Designing a minibinder against an Aerococcaceae methyltransferase domain

A glutamate on a surface helix was the landmark of this site, a negative charge set beside a patch of nonpolar and aromatic side chains. It belonged to the target, a methyltransferase small domain-containing protein from Aerococcaceae, and it faced a helical minibinder of 81 residues. Every complex described here was modeled, and every binding outcome was a prediction rather than a measurement.

Target sequence: MSNQYFENNEHLDHNVRTIQFQWLNFPLTFKTDSGVFSKNQVDYGSKVLLEAVVEDLSSLLEGPIVELGSGYGPIAISLAKSYPKIEVIGVEINQRAQLLSQDNAERNQVSNCTFIHHDATTVTLEKSAHVVVTNPPIRAGKAVIQAFVKQAHQILQPNGILYVVIQKKQGAPSMAKYMERLFDNVEKITQDKGYWILKSVK

Starting binder sequence: NRERRRRVRRAFIELNVRIHYFESEETRRRAFAMLRSILALNRENRALGGKSEELAEATERGLAELAAFISAKEEEEARQQ

Computed backbone of the complex, before any changes:
């Protein structure tokens, strides 16, 4: 029986794997599961997003940084490693992925990163986010990925920044129009093999 | 060329991350001012399709200067530990 990455998949057969990810000078180790997004290696879109975000952020951050749809934690953990003085929060609706991500943060000795088991489209936080990043769940459909972006707008502080990775063939131009409407600005700050990194400032 | 642009981007990202490891807020602010100047040069050249050798050379000079500044400050903070 196949299961959706963005649903609770407690009924899947457990098949734990360990993957290595070299983030700059940081060798990171992640455990993944058959029910978790990108279980064989860190997703390419996630790598493009991560590099683009770190390249674009050229000023002091106060945080927090929030990832919507954090999966087993590769983006959030890599960002927490990059910004050791900044709180990073990952939001993930899949319970197995969220538990893996907490274990993965500990495994990589990252103490400034926490993971919330919650629906990204309704999550609220005690502090407004300075930065939101997301590789949204394309298979969940247009309405869901737009709801991710709408919730990012809600939780961002004034002048806070949203970064989205999305492929051209999966609706990147449409997402750009939606972000423009919602934020009154949008920029494609880079692209790589059809992956667009879209940025908006609240 | 493509390989040059990739090396410049990787160096920029690595230096950006190293800046965040400084204890001194003043050191971080100074390093970020340098980084922003370099980013502006690189973005300007990319808007021209990567055709300006002058901007490419200025970007590489800036990265080398920033790397030297960061290394010197990392050594300074290590001695203070």
């Amino acid at each position: 029986m196949s299961n959706q990455y963005f649903e609770n998949n407690e009924h899947l057969d457990h098949n734990v794997r360990t993957i290595q990810f070299q983030w700059l000078n940081f060798p990171l180790t992640f455990k993944t599961d058959s029910g978790v997004f990108s279980k064989n290696q860190v997703d390419y879109g996630s790598k493009v997003l991560l590099e683009a975000v770190v390249e674009d952020l050229s000023s002091l951050l106060e945080g927090p940084i929030v990832e919507l749809g954090s999966g087993y934690g590769p983006i959030a953990i890599s960002l927490a490693k990059s910004y050791p003085k900044i709180e990073v929060i990952g939001v993930e609706i899949n319970q197995r992925a969220q538990l893996l991500s907490q274990d993965n943060a500990e495994r990589n000795q990252v103490s400034n990163c926490t993971f919330i088991h919650h629906d990204a489209t309704t999550v609220t936080l005690e502090k407004s986010a300075h930065v939101v990043v997301t590789n949204p769940p394309i298979r969940a459909g247009k309405a869901v990925i737009q709801a991710f972006v709408k919730q990012a707008h809600q939780i961002l502080q004034p002048n806070g920044i949203l970064y989205v990775v999305i492929q051209k063939k999966q609706g990147a131009p449409s997402m750009a129009k939606y972000m423009e409407r919602l934020f009154d600005n949008v920029e494609k700050i880079t692209q790589d093999k059809g992956y667009w990194i879209l940025k908006s400032v609240k | 060329n493509r390989e040059r642009r990739r090396r410049v981007r990787r160096a920029f990202i690595e230096l950006n991350v190293r800046i965040h490891y400084f204890e001194s807020e003043e050191t971080r602010r100074r390093a970020f001012a340098m980084l922003r100047s370099i980013l502006a040069l690189n973005r300007e050249n990319r808007a021209l399709g990567g055709k300006s050798e002058e901007l490419a050379e200025a970007t590489e000079r800036g990265l080398a200067e920033l790397a030297a500044f960061i290394s010197a400050k990392e050594e300074e903070e290590a001695r203070q530990q």

That glutamate was the target's E55. In the starting model, R9 on the binder's first helix formed salt bridges with it and with target E51. Farther along, binder I13, V17, H20 and Y21 lay across a surface that included target L24, F26, V54, Y83 and P84. The second helix met the target's stretch from D56 to L60. Each mutant was built from, and compared with, the best design so far, called the reference. All substitutions were in the binder.

Mutant 1. F12->L and N16->K, both in the first helix, rendered the binder far stickier toward the target in the prediction. F12 had rested against target E55, whereas L12 found no lasting partner. N16 had hydrogen bonded to the backbone of target V54 and L57; lysine kept both bonds and added one to the E55 backbone, though it gave up the packing against V54. A lysine's charged tip can donate to several carbonyls at once, which may have helped, but so might the removal of the phenylalanine. Both substitutions were carried forward.

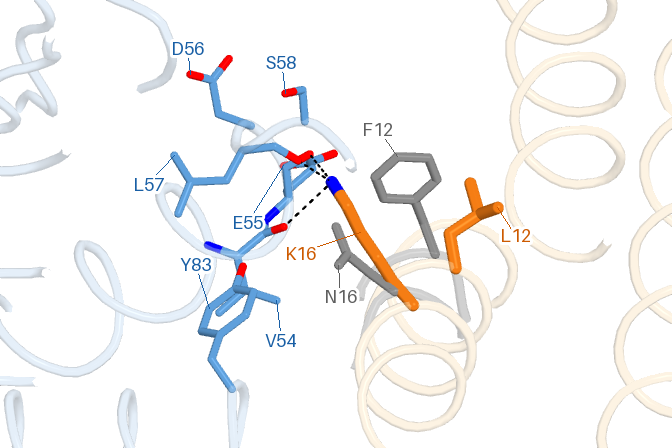
N16->K and F12->L near target V54, E55 and L57, with old side chains in gray, new ones in orange and target residues in blue. The close-ups each come from a single predicted structure, whose polar contacts are dashed; the discussion ignores those that don't recur across predictions.

Mutant 2. L12->M in the first helix, with F32->M and L35->Y in the second, gave what was predicted to be a better binder. Position 12 still had no stable contact, M32 leaned on target S59 as the phenylalanine had, and Y35 only grazed target E55, where L35 had made no steady contact. Elsewhere, binder E14 left target L24 to hydrogen bond with N25, and binder H20 gained a bond to the backbone of target S82. The substituted residues' own contacts did little to explain the gain. This mutant became the reference.

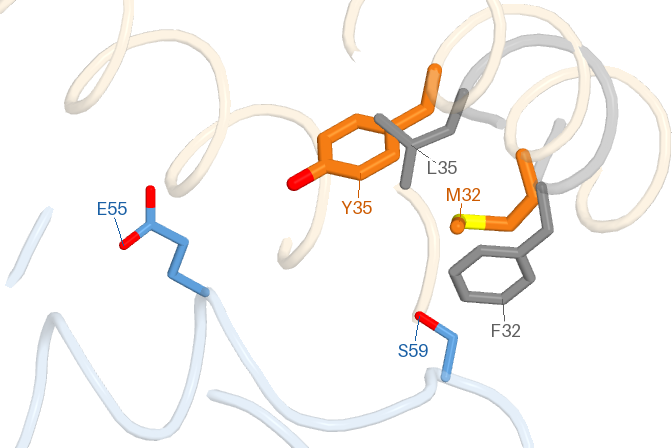
F32->M and L35->Y beside target E55 and S59.

Mutant 3. The predicted effect of R9->L and Y21->L on binding was strongly negative. L9 still touched target E55, but an uncharged side chain could not keep the salt bridges to E51 and E55. At the far end of the same helix, L21 retained target P84 while losing tyrosine's contact with F26 and its hydrogen bond to the K81 backbone. Either loss could have mattered, and new salt bridges from binder R6 and E23 apparently did not compensate. The reference was unchanged.

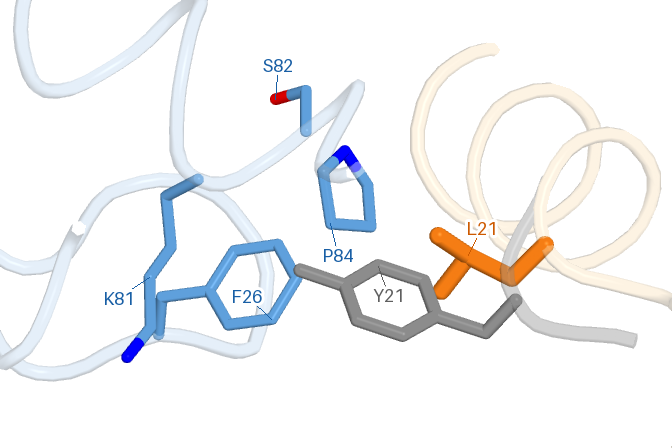
Y21->L among target F26, K81, S82 and P84.

Mutant 4. E14->Q and V17->E in the first helix, with E23->N in the following loop, left the binder much less sticky by prediction. The model could not place this mutant reliably, so its contacts were unknown. In the reference, E14 had bonded to target N25, E23 had brushed target K85, and V17 had nestled against target L24, F26 and S82. Pushing a charge into that largely nonpolar patch was a plausible cause, since a buried carboxylate must shed its water. None of the three was kept.

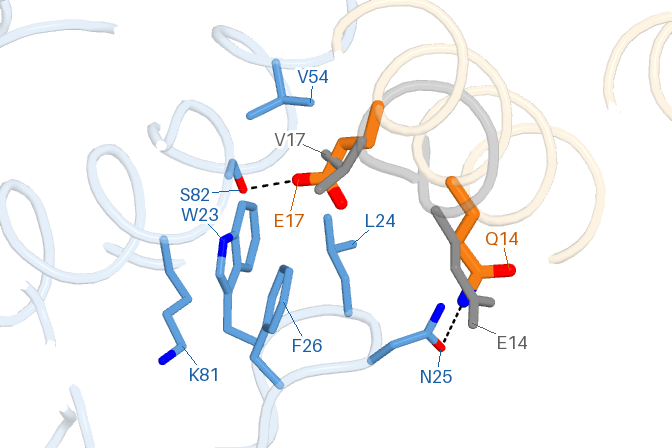
V17->E and E14->Q with target L24, N25, F26 and S82.

Mutant 5. V17->T, Y21->N and M32->S made for a much worse predicted binder. T17 lay against target V54, S82 and Y83, having left L24 and F26. N21 kept target P84 and found hydrogen bonds to S82 and K85, but no longer reached F26, while S32 lost methionine's hold on target S59. All three side chains had become more polar, and the result suggested that new hydrogen bonds were a poor exchange for nonpolar packing here. The reference stood.

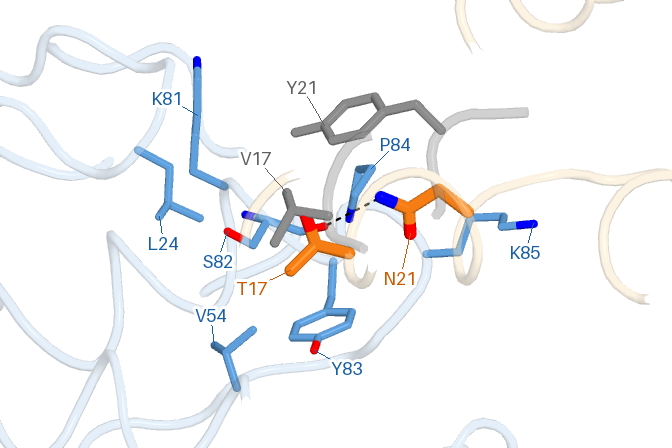
V17->T and Y21->N near target L24, V54, S82, Y83 and P84.

Mutant 6. The computed effect of K16->F and V17->A on binding was negative. Phenylalanine, with no side-chain donor, replaced lysine's backbone hydrogen bonds with packing against target L57, S59, L61 and Y83. The small A17 touched target Y83 instead of L24, F26 and S82. The binder shifted, and its I13 came away from target E51 and E55, so the new packing may have come at the expense of the first helix's fit. Neither substitution was retained.

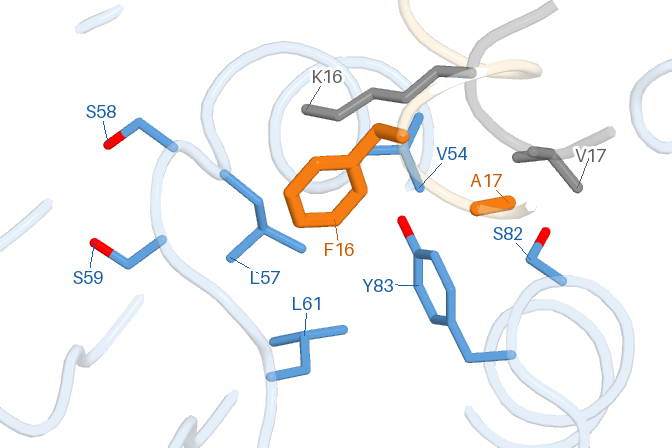
K16->F and V17->A with target V54, L57, S59, L61 and Y83.

Mutant 7. R9->F, H20->S and R28->E rendered the modeled binder far less sticky. F9 lay against target E51 and E55 without pairing with their charges. S20 kept histidine's bond to the backbone of target S82, but lost the bond to S59 and the ring's contacts with Y83 and P84. On the second helix, E28 turned a close approach of like charges into a salt bridge with target K85. Any benefit from that pairing seemed outweighed by the losses, and the reference remained.

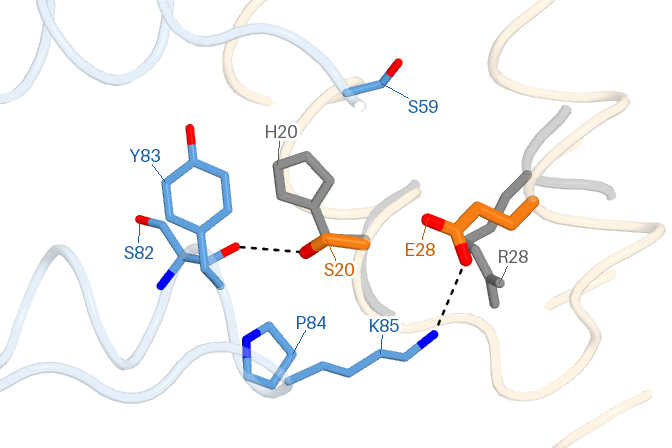
H20->S and R28->E near target S59, S82, Y83, P84 and K85.

Mutant 8. With I13->M, R28->Q and Y35->R, the prediction was a worse binder. M13 preserved contacts with target L24, E51 and E55 but lost V54, hinting that branched isoleucine filled this spot better than a flexible chain. Q28 removed the like charge near target K85 and scarcely met that residue, while R35 lost even tyrosine's light touch on target E55. The cost could not be assigned to one substitution, and all were dropped.

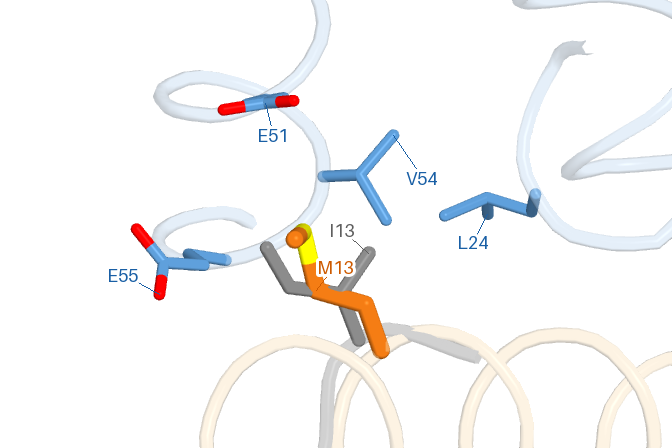
I13->M among target L24, E51, V54 and E55.

Mutant 9. The effect of R9->Q and Y21->I on predicted binding was strongly negative. Glutamine offered a hydrogen bond to target E55 in place of arginine's salt bridges. I21, like the earlier leucine, met target P84 but missed F26 and the K81 backbone. This echoed mutant 3 and pointed to a need for the positive charge, the tyrosine or both. The reference was kept.

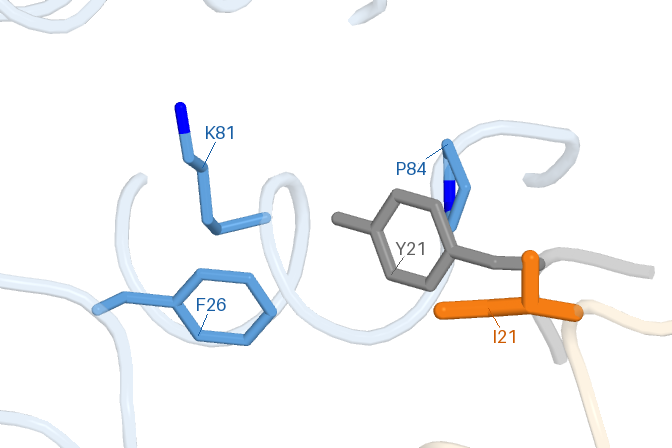
Y21->I beside target F26, K81 and P84.

Mutant 10. R10->I and F22->L left the binder about as sticky as before in the prediction. On the first helix, I10 settled against target E51, which arginine had only skimmed. In the loop, a backbone hydrogen bond from F22 to target K85 gave way to a faint contact from L22. Binder R6 also gained a salt bridge to target E51. Either these positions were tolerant or small changes canceled, and the reference did not change.

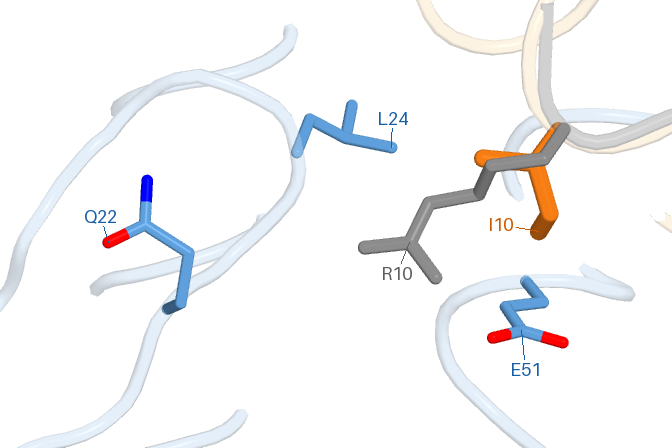
R10->I near target Q22, L24 and E51.

Mutant 11. H20->W, F22->A and E23->D produced what was expected to be a far worse binder. Tryptophan spread over target S59, L61 and Y83, but lacked histidine's hydrogen bonds to S59 and S82 and its contact with P84. A22 lost the backbone bond to target K85, and position 23 remained marginal. Because mutant 10 had tolerated losing that backbone bond, the bulky ring at position 20 was the likelier cause. The mutant was set aside.

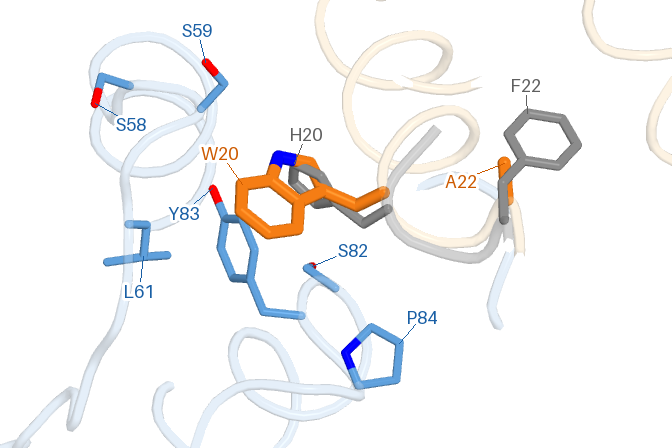
H20->W and F22->A with target S59, L61, S82, Y83 and P84.

Mutant 12. The modeled effect of E14->Q and H20->K on binding was strongly negative. Q14 still hydrogen bonded to target N25 and now rested on L24. K20, however, made only glancing contact with target S59, S82 and Y83, all of which histidine had engaged, and binder M32 lost target S59. A flexible lysine appeared to be a poor stand-in for the compact ring, although removing the charge at position 14 may also have contributed. The reference held.

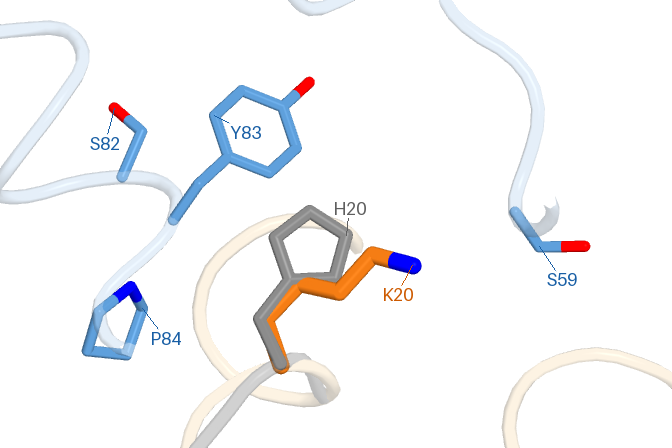
H20->K among target S59, S82, Y83 and P84.

Mutant 13. K16->N and R18->I rendered the binder stickier toward the target, as computed. Asparagine, the starting residue at position 16, bonded to the backbone of target V54 and L57, packed against V54, and exchanged lysine's bond to E55 for one to Y83. R18 had just reached target N25, and I18 had no stable partner. The binder shifted, bringing its I13 onto target W23, its R28 onto target L60 and its E23 into a salt bridge with target K85, while its E14 and H20 lost their bonds to target N25 and S82. Opposite swaps at position 16 had now each accompanied a gain, so neither residue was shown to be superior alone. This mutant became the reference.

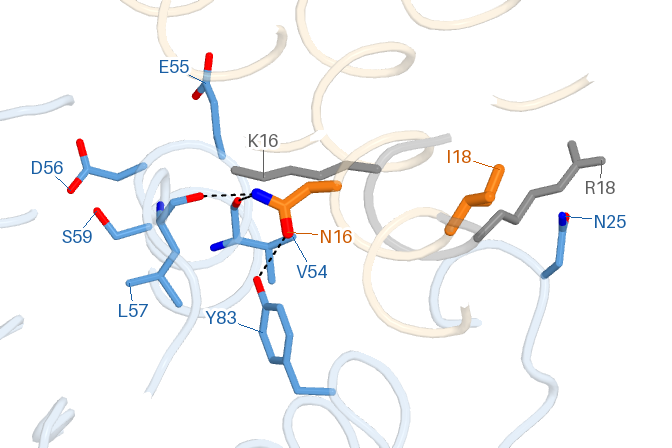
K16->N and R18->I near target N25, V54, E55, L57 and Y83.

Mutant 14. E14->D and R28->I yielded a far worse binder in the prediction. No reliable placement on the target emerged, so there were no new contacts to explain the result. In the reference, E14 had only brushed target L24, whereas R28 had lain along target L60 and K85 despite the like charge. Losing arginine's reach may have hurt, as may aspartate's weak tendency to form a helix. Neither substitution was carried forward.

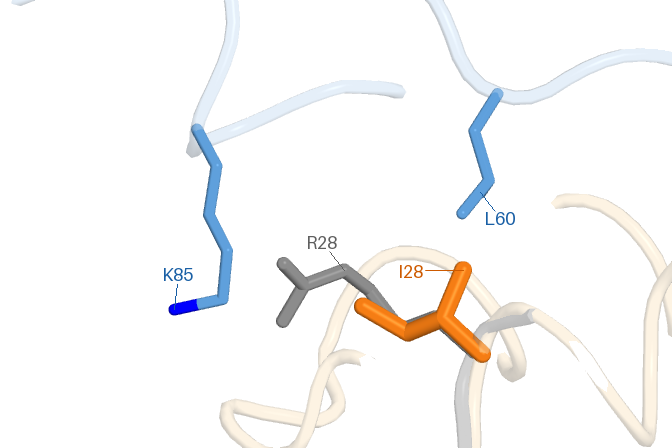
R28->I beside target L60 and K85, with the mutant laid onto the reference's pose.

Mutant 15. The predicted effect of R10->I, F22->L and N42->H on binding was roughly neutral. I10 gave up arginine's contact with target L24. Position 22 barely reached target K85 before or after, and the same held for position 42, on the second helix, and target E55. Together with mutant 10, this suggested that these side chains contributed little. The reference stayed as it was.

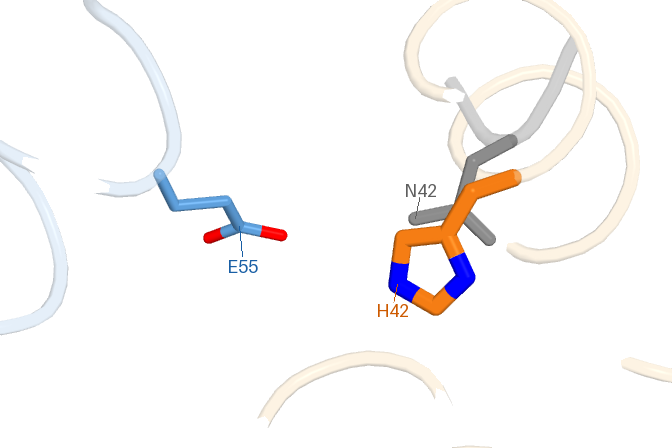
N42->H beside target E55.

The best design overall was mutant 13, predicted to bind far better than the start and modeled with a confident interface. It differed from the start by F12->M, R18->I, F32->M and L35->Y.

Final binder sequence: NRERRRRVRRAMIELNVIIHYFESEETRRRAMAMYRSILALNRENRALGGKSEELAEATERGLAELAAFISAKEEEEARQQ

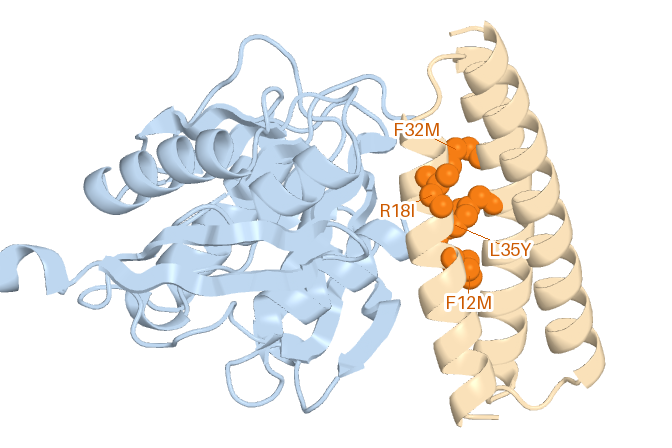
The whole final complex, with the target in pale blue, the binder in pale orange and side chains that differed from the start as orange spheres.

Since substitutions always came in groups, the preferences of single positions remained inferences. On the binder's first helix, the predictions favored arginine at 9 to pair with target E51 and E55, and branched nonpolar residues at 13 and 17 to cover the patch around target L24, F26 and V54. They also favored a hydrogen bond donor at 16 for the target's backbone, histidine at 20 against target Y83, and tyrosine at 21 to span target F26, P84 and the K81 backbone. On the second helix, the favored design laid R28, M32, Y35 and R36 along the target's S58 to L60 loop, with binder R43 and R46 pairing with target D56 and E55, respectively. Binder positions 10, 22 and 42 tolerated some change. The predictions disfavored mutants that removed the charge at 9, made 17 polar or smaller, or replaced the rings at 20 and 21, even when new contacts appeared elsewhere.